The target is dTDP-4-dehydrorhamnose 3,5-epimerase.

Target sequence: MNIEKTFIADLVVLNPSIYNDERGYFFEAYNQSKFNKNGIEYQFIQDNQSFSKRGVIRGLHLQINPFAQAKLVRVLEGEILDVAVDLRKNSPTYGKHFSVVLSSENKKQLMVPHGFAHGFSVLSETASVLYKVDQIYHKESERGIRYDDPILAIDWQINPEEVIVSEKDLILPSLNEVNWSFE

Starting minibinder sequence: MVRFEVDPATDLAEGEVRLPDPVVQAYVYLNPRGKAYLSVRRVPHRLVPEVRRRRRRSARRLRAGRPPPTPAQRRALRRARRRALRRLRDFARR

This is the structural model for those sequences.
Amino acid sequence: MNIEKTFIADLVVLNPSIYNDERGYFFEAYNQSKFNKNGIEYQFIQDNQSFSKRGVIRGLHLQINPFAQAKLVRVLEGEILDVAVDLRKNSPTYGKHFSVVLSSENKKQLMVPHGFAHGFSVLSETASVLYKVDQIYHKESERGIRYDDPILAIDWQINPEEVIVSEKDLILPSLNEVNWSFE
Amino acid sequence: MVRFEVDPATDLAEGEVRLPDPVVQAYVYLNPRGKAYLSVRRVPHRLVPEVRRRRRRSARRLRAGRPPPTPAQRRALRRARRRALRRLRDFARR
Repeated sequence: MNIEKTFIADLVVLNPSIYNDERGYFFEAYNQSKFNKNGIEYQFIQDNQSFSKRGVIRGLHLQINPFAQAKLVRVLEGEILDVAVDLRKNSPTYGKHFSVVLSSENKKQLMVPHGFAHGFSVLSETASVLYKVDQIYHKESERGIRYDDPILAIDWQINPEEVIVSEKDLILPSLNEVNWSFE
Repeated sequence: MVRFEVDPATDLAEGEVRLPDPVVQAYVYLNPRGKAYLSVRRVPHRLVPEVRRRRRRSARRLRAGRPPPTPAQRRALRRARRRALRRLRDFARR
């Protein structure tokens, strides 16, 4: 596999080694030993899966310590713009975001470290997203930033008229409103 | 019956179309990089007051301590507001 570093420390894009033949393809979506050798040492304990329609935006979400989550994100069907926002208090890239297209066709994955808010927009008619986490859901540790935060100014690559967002995500704070931090 | 309101203190412009199930809102503001930003979203009727309050609070905080918009930025805001109004009118006709 190939690891692409981003301009944000510890946030990386994974490109799998794909084996093709007449029947189709095969690749190792996750291999703990090979990931560990490449410095990706999270102990994933749960897989989550979602199905979403075009125009859906989910995020931006994180859990704070001691229930912080790292997320290994991939697309089973369709295409998304995957977005991570660095919220680590002392990071030189605090408040910066990185986005990448993940799809069933490109088989790319995004490795989102602890301290990042995460979300995605659905670019295809539908998308099925699977992600591994290294920590259980903890409601009281949930935090988030609204998807249309004017400081982040994220381009979700969705026609604004098509955007579909949950009620919870509509009332998330903007970055200039938060009263919490990630250390 | 589409109206578009601009707050001169923050330059936040807001408009909406009230449909039976959601309210379609559009808003325009000058982001921290000095670019006119347009957002359009569907909001359940019961959440409209809270979403509006948060947006207006955020616009005041964003504007605080910044110089007034330049002539180029004012032109960009006017263009974005026209686009927003067209989007809302399209929803009103459906």

The structures and binding effects described here may be plausible, but all are computed rather than measured.

## Variant 1: Ser39→Lys

Ser39→Lys is predicted to bind more weakly than the starting design, which remains the parent. On the binder's fourth strand, Ser39 hydrogen-bonds to target Asp148. Lysine offers a complementary charge, but the variant cannot be placed reliably on the target. Its long side chain may not fit where a short hydroxyl does.

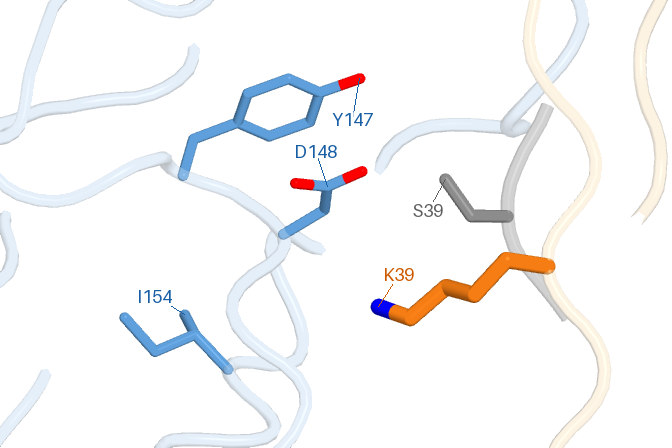
Ser39→Lys, with the old side chain in gray, the new one in orange, and target Tyr147, Asp148 and Ile154 in blue. The close-ups each come from a single predicted structure, whose polar contacts are dashed; the text counts only contacts that most of the models share.

## Variant 2: Arg55→His

Arg55→His, in the binder's first helix, is predicted to boost binding greatly and becomes the parent. Arginine only grazes target Arg146, whereas histidine packs against it. Binder Tyr29 and Ser58 gain hydrogen bonds to that same residue, and binder Arg41 no longer holds a like charge near it, although binder Tyr27 loses its bond to target Asp148. A smaller, mostly neutral ring probably makes the target's arginine easier to accommodate.

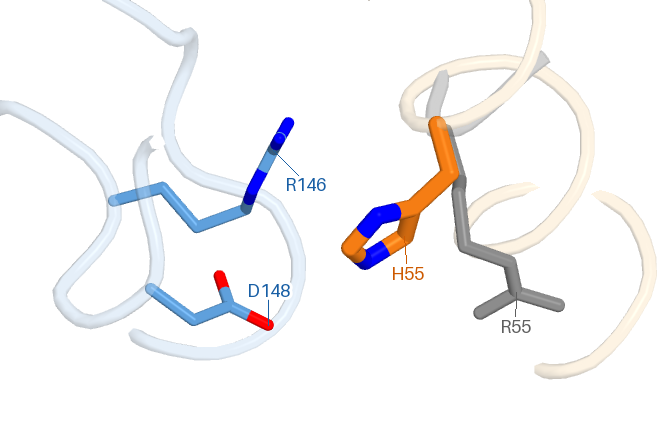
Arg55→His beside target Arg146 and Asp148.

## Variant 3: Pro32→Val

Pro32→Val is a much poorer predicted binder than the parent. Both residues pack against target Ile151 from a binder loop, and valine's backbone adds a hydrogen bond to that of target Pro150. However, binder Arg33 loses its bond to the target's Ile151 backbone, and binder Tyr37 loses its packing against target Pro150 and Ala153. Despite some new packing elsewhere, the result suggests that proline's rigidity helps position its neighbors.

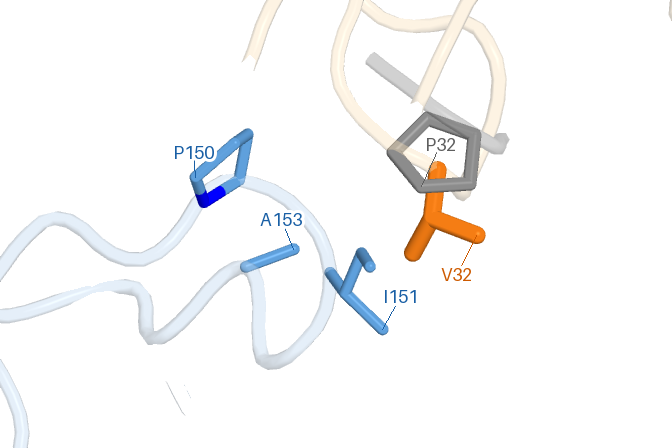
Pro32→Val with target Pro150, Ile151 and Ala153, the old binder laid onto the new pose.

## Variant 4: Ser58→Asp

With Ser58→Asp, the design is expected to be a far weaker binder. In the parent's first helix, Ser58 hydrogen-bonds to target Arg146, Ser174 and Glu177, with backbone bonds to target Asn176 and Glu177. The variant has no dependable bound model. Aspartate may disrupt this network because it cannot replace the hydroxyl as a donor and brings negative charge near the target's glutamate.

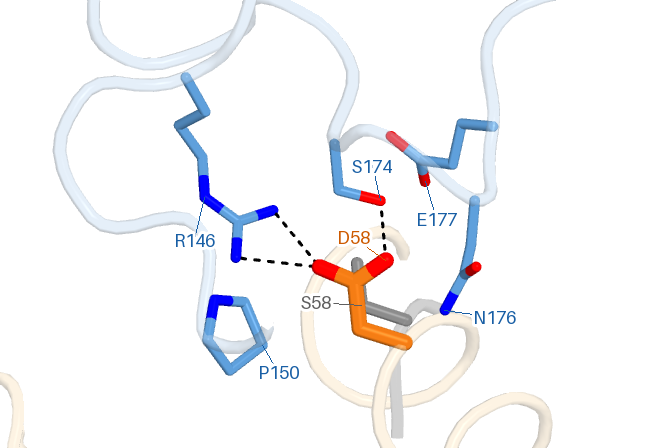
Ser58→Asp among target Arg146, Pro150, Ser174, Asn176 and Glu177.

## Variant 5: Pro32→Tyr

Pro32→Tyr is predicted to diminish binding sharply. It removes the compact loop residue resting against target Ile151, and how the variant would dock is uncertain. Valine and tyrosine differ greatly in size yet both fare badly, which points toward a need for proline's particular shape or backbone constraint.

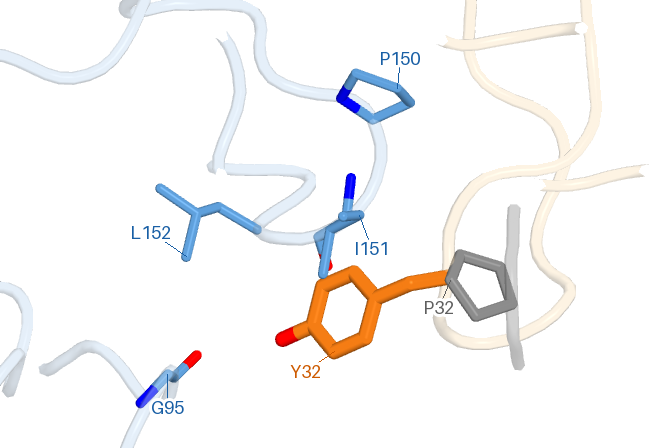
Pro32→Tyr laid onto the parent's pose, with target Gly95, Pro150, Ile151 and Leu152.

## Variant 6: Asn31→Phe

Asn31→Phe, on the binder's third strand, is predicted to bind far more weakly. Asparagine lies against target Pro150 and hydrogen-bonds to its backbone. Phenylalanine cannot make that bond and contacts target Ala153 instead, while binder Pro32 and Arg33 lose their contacts with target Ile151. The small amide may help seat the adjoining loop in this parent.

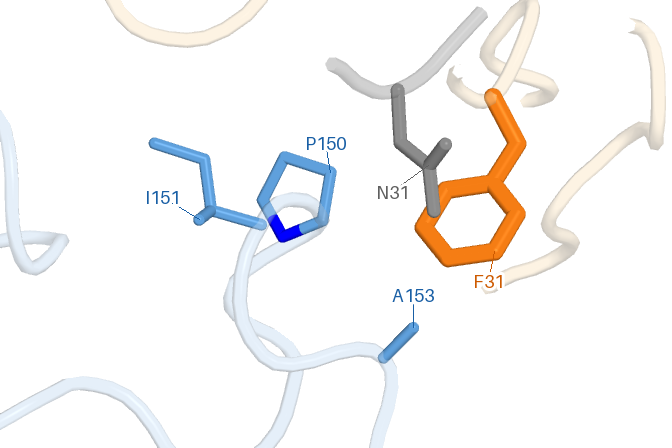
Asn31→Phe near target Pro150, Ile151 and Ala153.

## Variant 7: Tyr37→Phe

Tyr37→Phe makes a much poorer predicted binder. The parent's tyrosine, on the fourth strand, packs against target Asp148, Pro150 and Ala153. Phenylalanine keeps the ring, yet no trustworthy complex emerges. The hydroxyl appears to matter, although the parent's contacts do not explain why.

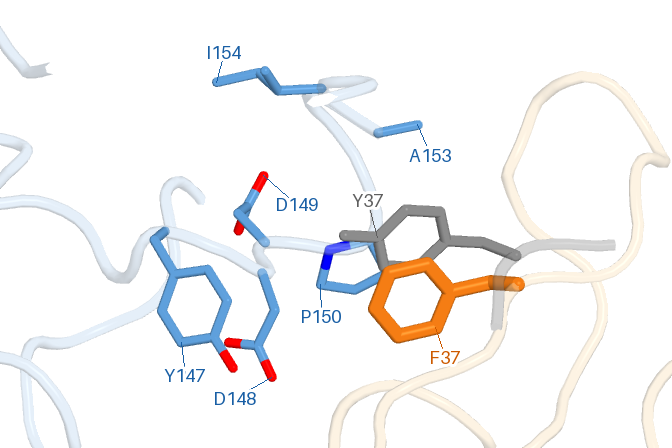
Tyr37→Phe with target Tyr147, Asp148, Asp149, Pro150, Ala153 and Ile154.

## Variant 8: Arg41→Asn

Arg41→Asn is expected to be a much weaker binder. This fourth-strand position trades a salt bridge with target Asp148 for a hydrogen bond to target Tyr147 and packing against target Leu170. Elsewhere, binder Arg33 loses its bond to the target's Ile151 backbone, and binder Ser58 its bonds to target Glu177. A short polar group may suit this site poorly, with effects that spread across the interface.

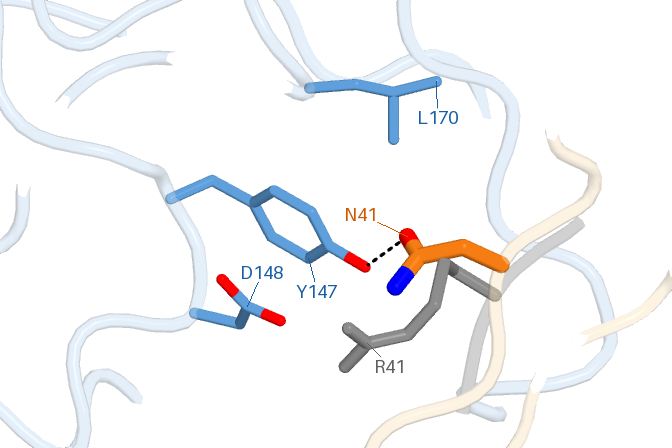
Arg41→Asn beside target Tyr147, Asp148 and Leu170.

## Variant 9: Arg61→Leu

In the binder's first helix, Arg61→Leu is predicted to diminish binding greatly. Leucine preserves the packing against target Asn176 and Glu177 but cannot reproduce arginine's hydrogen bond to the Asn176 backbone. Binder Ser58 also loses its backbone bond to target Glu177. Packing alone seems insufficient here.

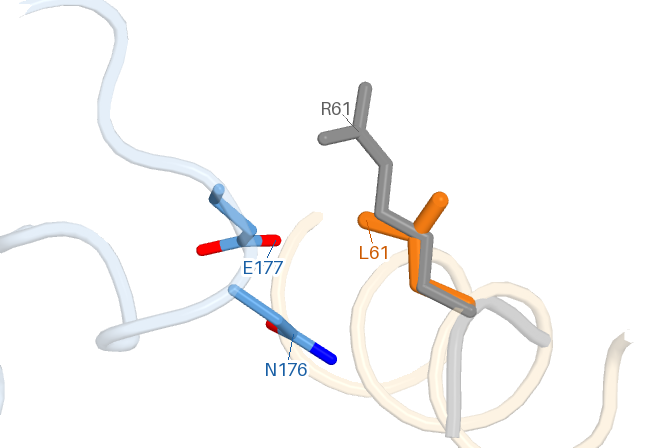
Arg61→Leu against target Asn176 and Glu177.

## Variant 10: Tyr29→Phe

The Tyr29→Phe variant is predicted to bind much more weakly. From the binder's third strand, Tyr29 rests on target Pro150 and hydrogen-bonds to target Arg146. The variant's placement is too uncertain to interpret, but losing the hydroxyl that engages the arginine is a likely cause.

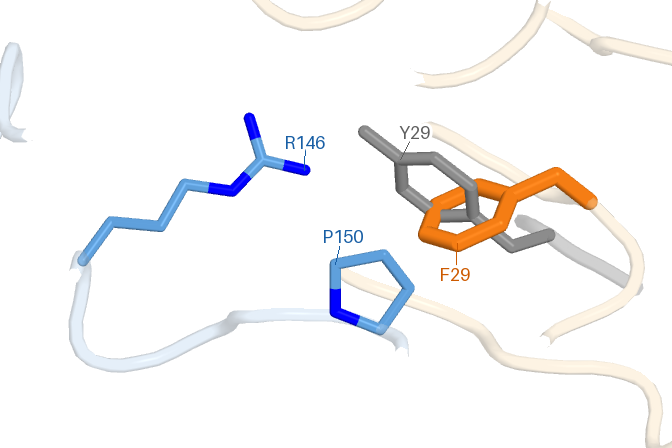
Tyr29→Phe with target Arg146 and Pro150.

## Variant 11: Leu62→Val

Leu62→Val is a far poorer predicted binder. Leu62 extends from the binder's first helix to the nonpolar surface of target Pro150 and Ile151. With valine, no convincing bound arrangement is found. Its shorter side chain may not reach that surface, and its branching near the backbone is less favorable in a helix.

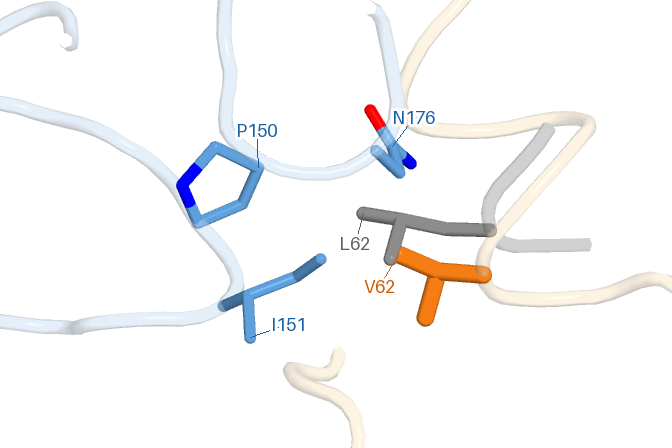
Leu62→Val near target Pro150, Ile151 and Asn176.

## Variant 12: Arg41→Leu

Arg41→Leu is predicted to bind more tightly, so the parent now carries Arg55→His + Arg41→Leu. The salt bridge to target Asp148 disappears, and leucine only brushes target Tyr147, Asp148 and Leu170, while binder Tyr37 gains a hydrogen bond to the target's Asp148 backbone. Since asparagine also removes the bridge, that loss alone cannot explain its poor showing. A nonpolar side chain may better suit these partly hydrophobic surroundings.

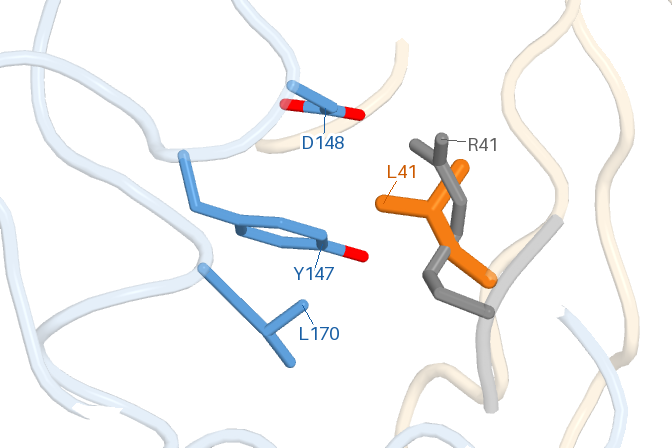
Arg41→Leu beside target Tyr147, Asp148 and Leu170.

## Variant 13: Arg87→Asn

Arg87→Asn leaves predicted binding about the same and is not kept. In the binder's second helix, arginine packs against target Pro160 and forms a salt bridge with target Glu161, which asparagine scarcely reaches. Binder Arg83 picks up the proline contact, perhaps compensating, and the bridge appears dispensable.

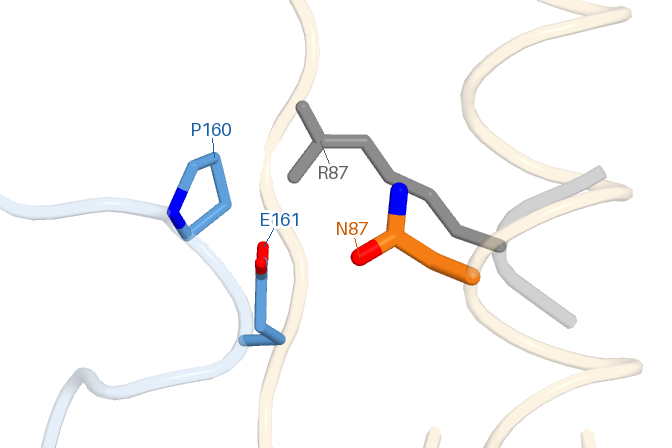
Arg87→Asn with target Pro160 and Glu161.

## Variant 14: Ser58→Gly

Ser58→Gly is expected to be a weaker binder than the parent. Glycine retains the backbone hydrogen bond to target Asn176 but gives up serine's side-chain bonds to target Arg146, Ser174 and Glu177. It may also loosen the helix. Together with the aspartate result, this suggests a preference for a small, neutral hydroxyl.

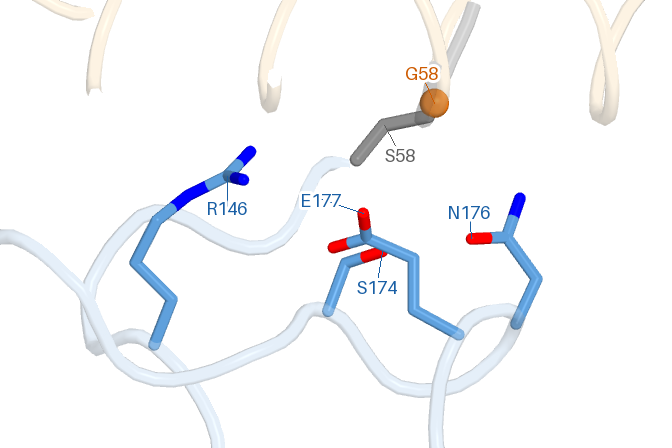
Ser58→Gly among target Arg146, Ser174, Asn176 and Glu177.

## Variant 15: Arg46→His

Predicted binding is essentially unchanged by Arg46→His, and the parent stays. This position in the binder's first helix exchanges a salt bridge with target Glu167 for a hydrogen bond to the same residue. A polar contact seems to serve about as well as a full charge pair.

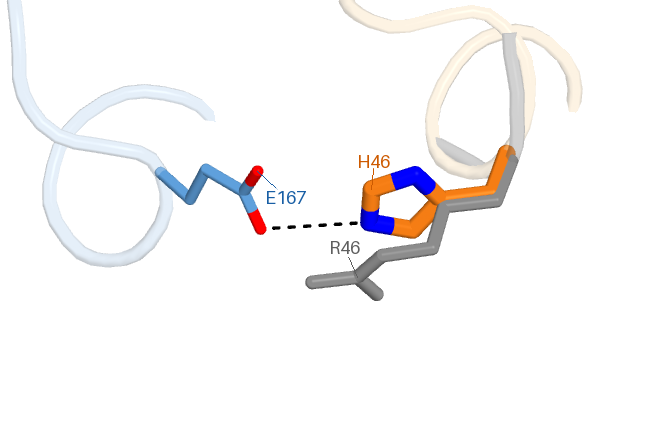
Arg46→His facing target Glu167.

## Variant 16: Glu50→Val

Glu50→Val is expected to bind about as well as the parent and is not carried forward. Either side chain packs against target Ile171 from the first helix, so the charge probably adds little. Binder Arg54 gains contact with target Pro173 while binder Arg57 loses its salt bridge to target Glu177, changes that may offset each other.

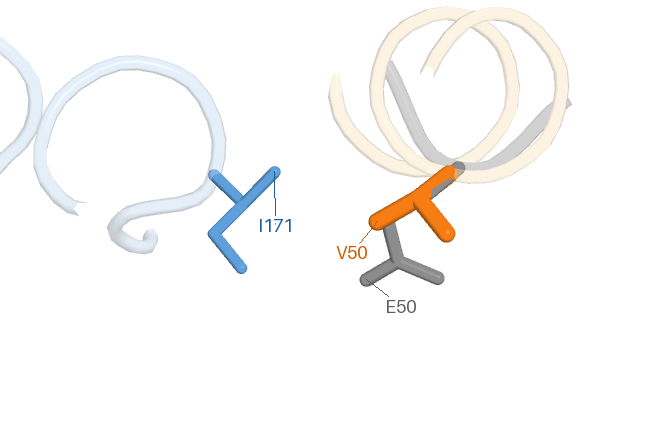
Glu50→Val against target Ile171.

## Variant 17: Arg46→Lys

Arg46→Lys is a comparable predicted binder, so the parent keeps arginine. Lysine preserves the positive charge and the salt bridge to target Glu167. As with histidine, the exact shape seems unimportant when the side chain can still pair with that glutamate.

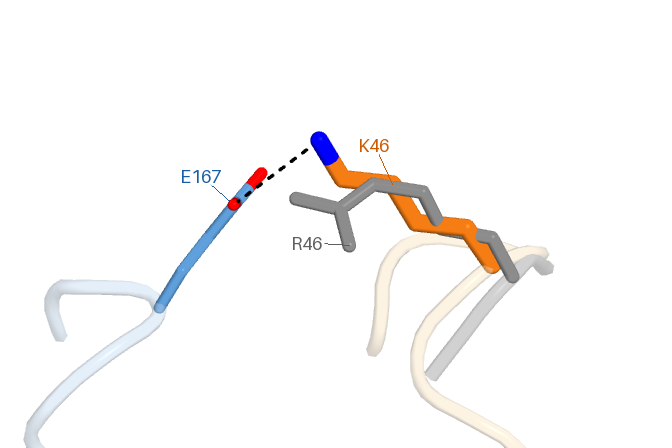
Arg46→Lys facing target Glu167.

## Variant 18: Arg87→Ile

Arg87→Ile is expected to be a stronger binder and is kept. Isoleucine packs against target Glu161 in place of the salt bridge. Binder Asn31 and Leu38 gain packing against target Ala153 and Pro160, respectively, and binder Tyr37 moves its hydrogen bond from the target's Asp148 backbone to that of Ile154. Bonds from binder Arg33 to target Ile151 and binder Ser58 to target Ser174 are lost. Because asparagine removes the charge without benefit, the gain may come from nonpolar packing and the accompanying adjustments.

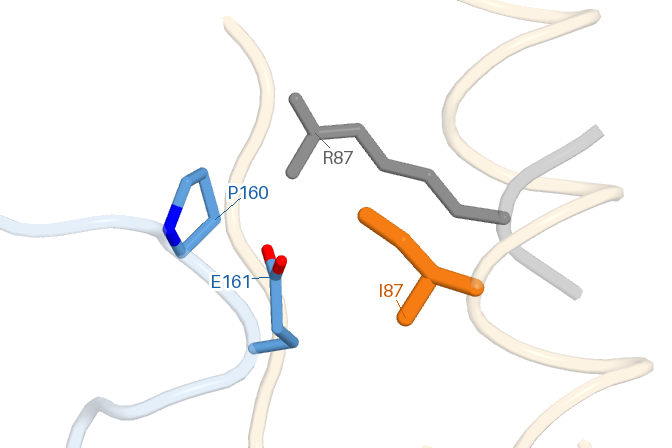
Arg87→Ile with target Pro160 and Glu161.

## The resulting design

The best design overall carries Arg55→His + Arg41→Leu + Arg87→Ile and is predicted to bind far more tightly than the start, with a confidently modelled interface.

Final sequence: MVRFEVDPATDLAEGEVRLPDPVVQAYVYLNPRGKAYLSVLRVPHRLVPEVRRRHRRSARRLRAGRPPPTPAQRRALRRARRRALRILRDFARR

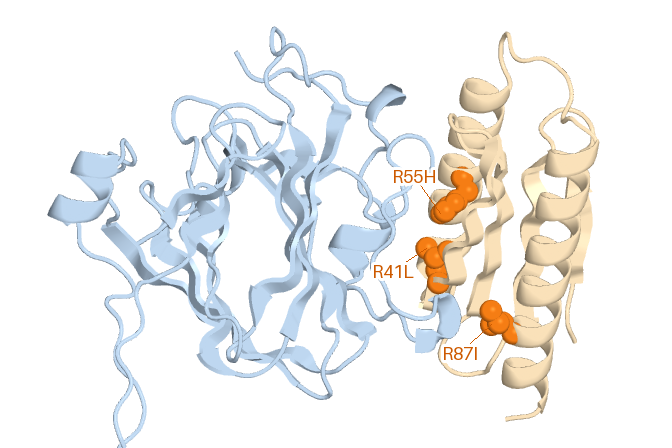
The whole final complex, with the target in pale blue, the binder in pale orange, and binder Leu41, His55 and Ile87 as orange spheres.

## What this target wants from a binder

The predictions favor a close fit around the target loop from Arg146 to Ile154. Beside target Arg146, they prefer histidine to arginine at binder position 55, with hydroxyls from binder Tyr29 and Ser58. Around target Pro150, Ile151 and Ala153, they favor the binder's small polar Asn31, rigid Pro32, hydroxyl-bearing Tyr37 and nonpolar Leu62. Binder Ser39 supplies a short hydrogen-bonding group for target Asp148, and binder Arg61 a long one for the target's Asn176 backbone.

At binder positions 41 and 87, aliphatic side chains are favored over arginine or asparagine, even with acidic target residues nearby. Binder position 46 accepts arginine, lysine or histidine, and position 50 glutamate or valine.

The predictions argue against adding charge at the binder's interface serines, removing the hydroxyls at positions 29, 37 and 58, replacing Pro32, shortening Leu62, or making positions 31 and 61 nonpolar. Around this target loop, even a conservative substitution can carry a large predicted cost.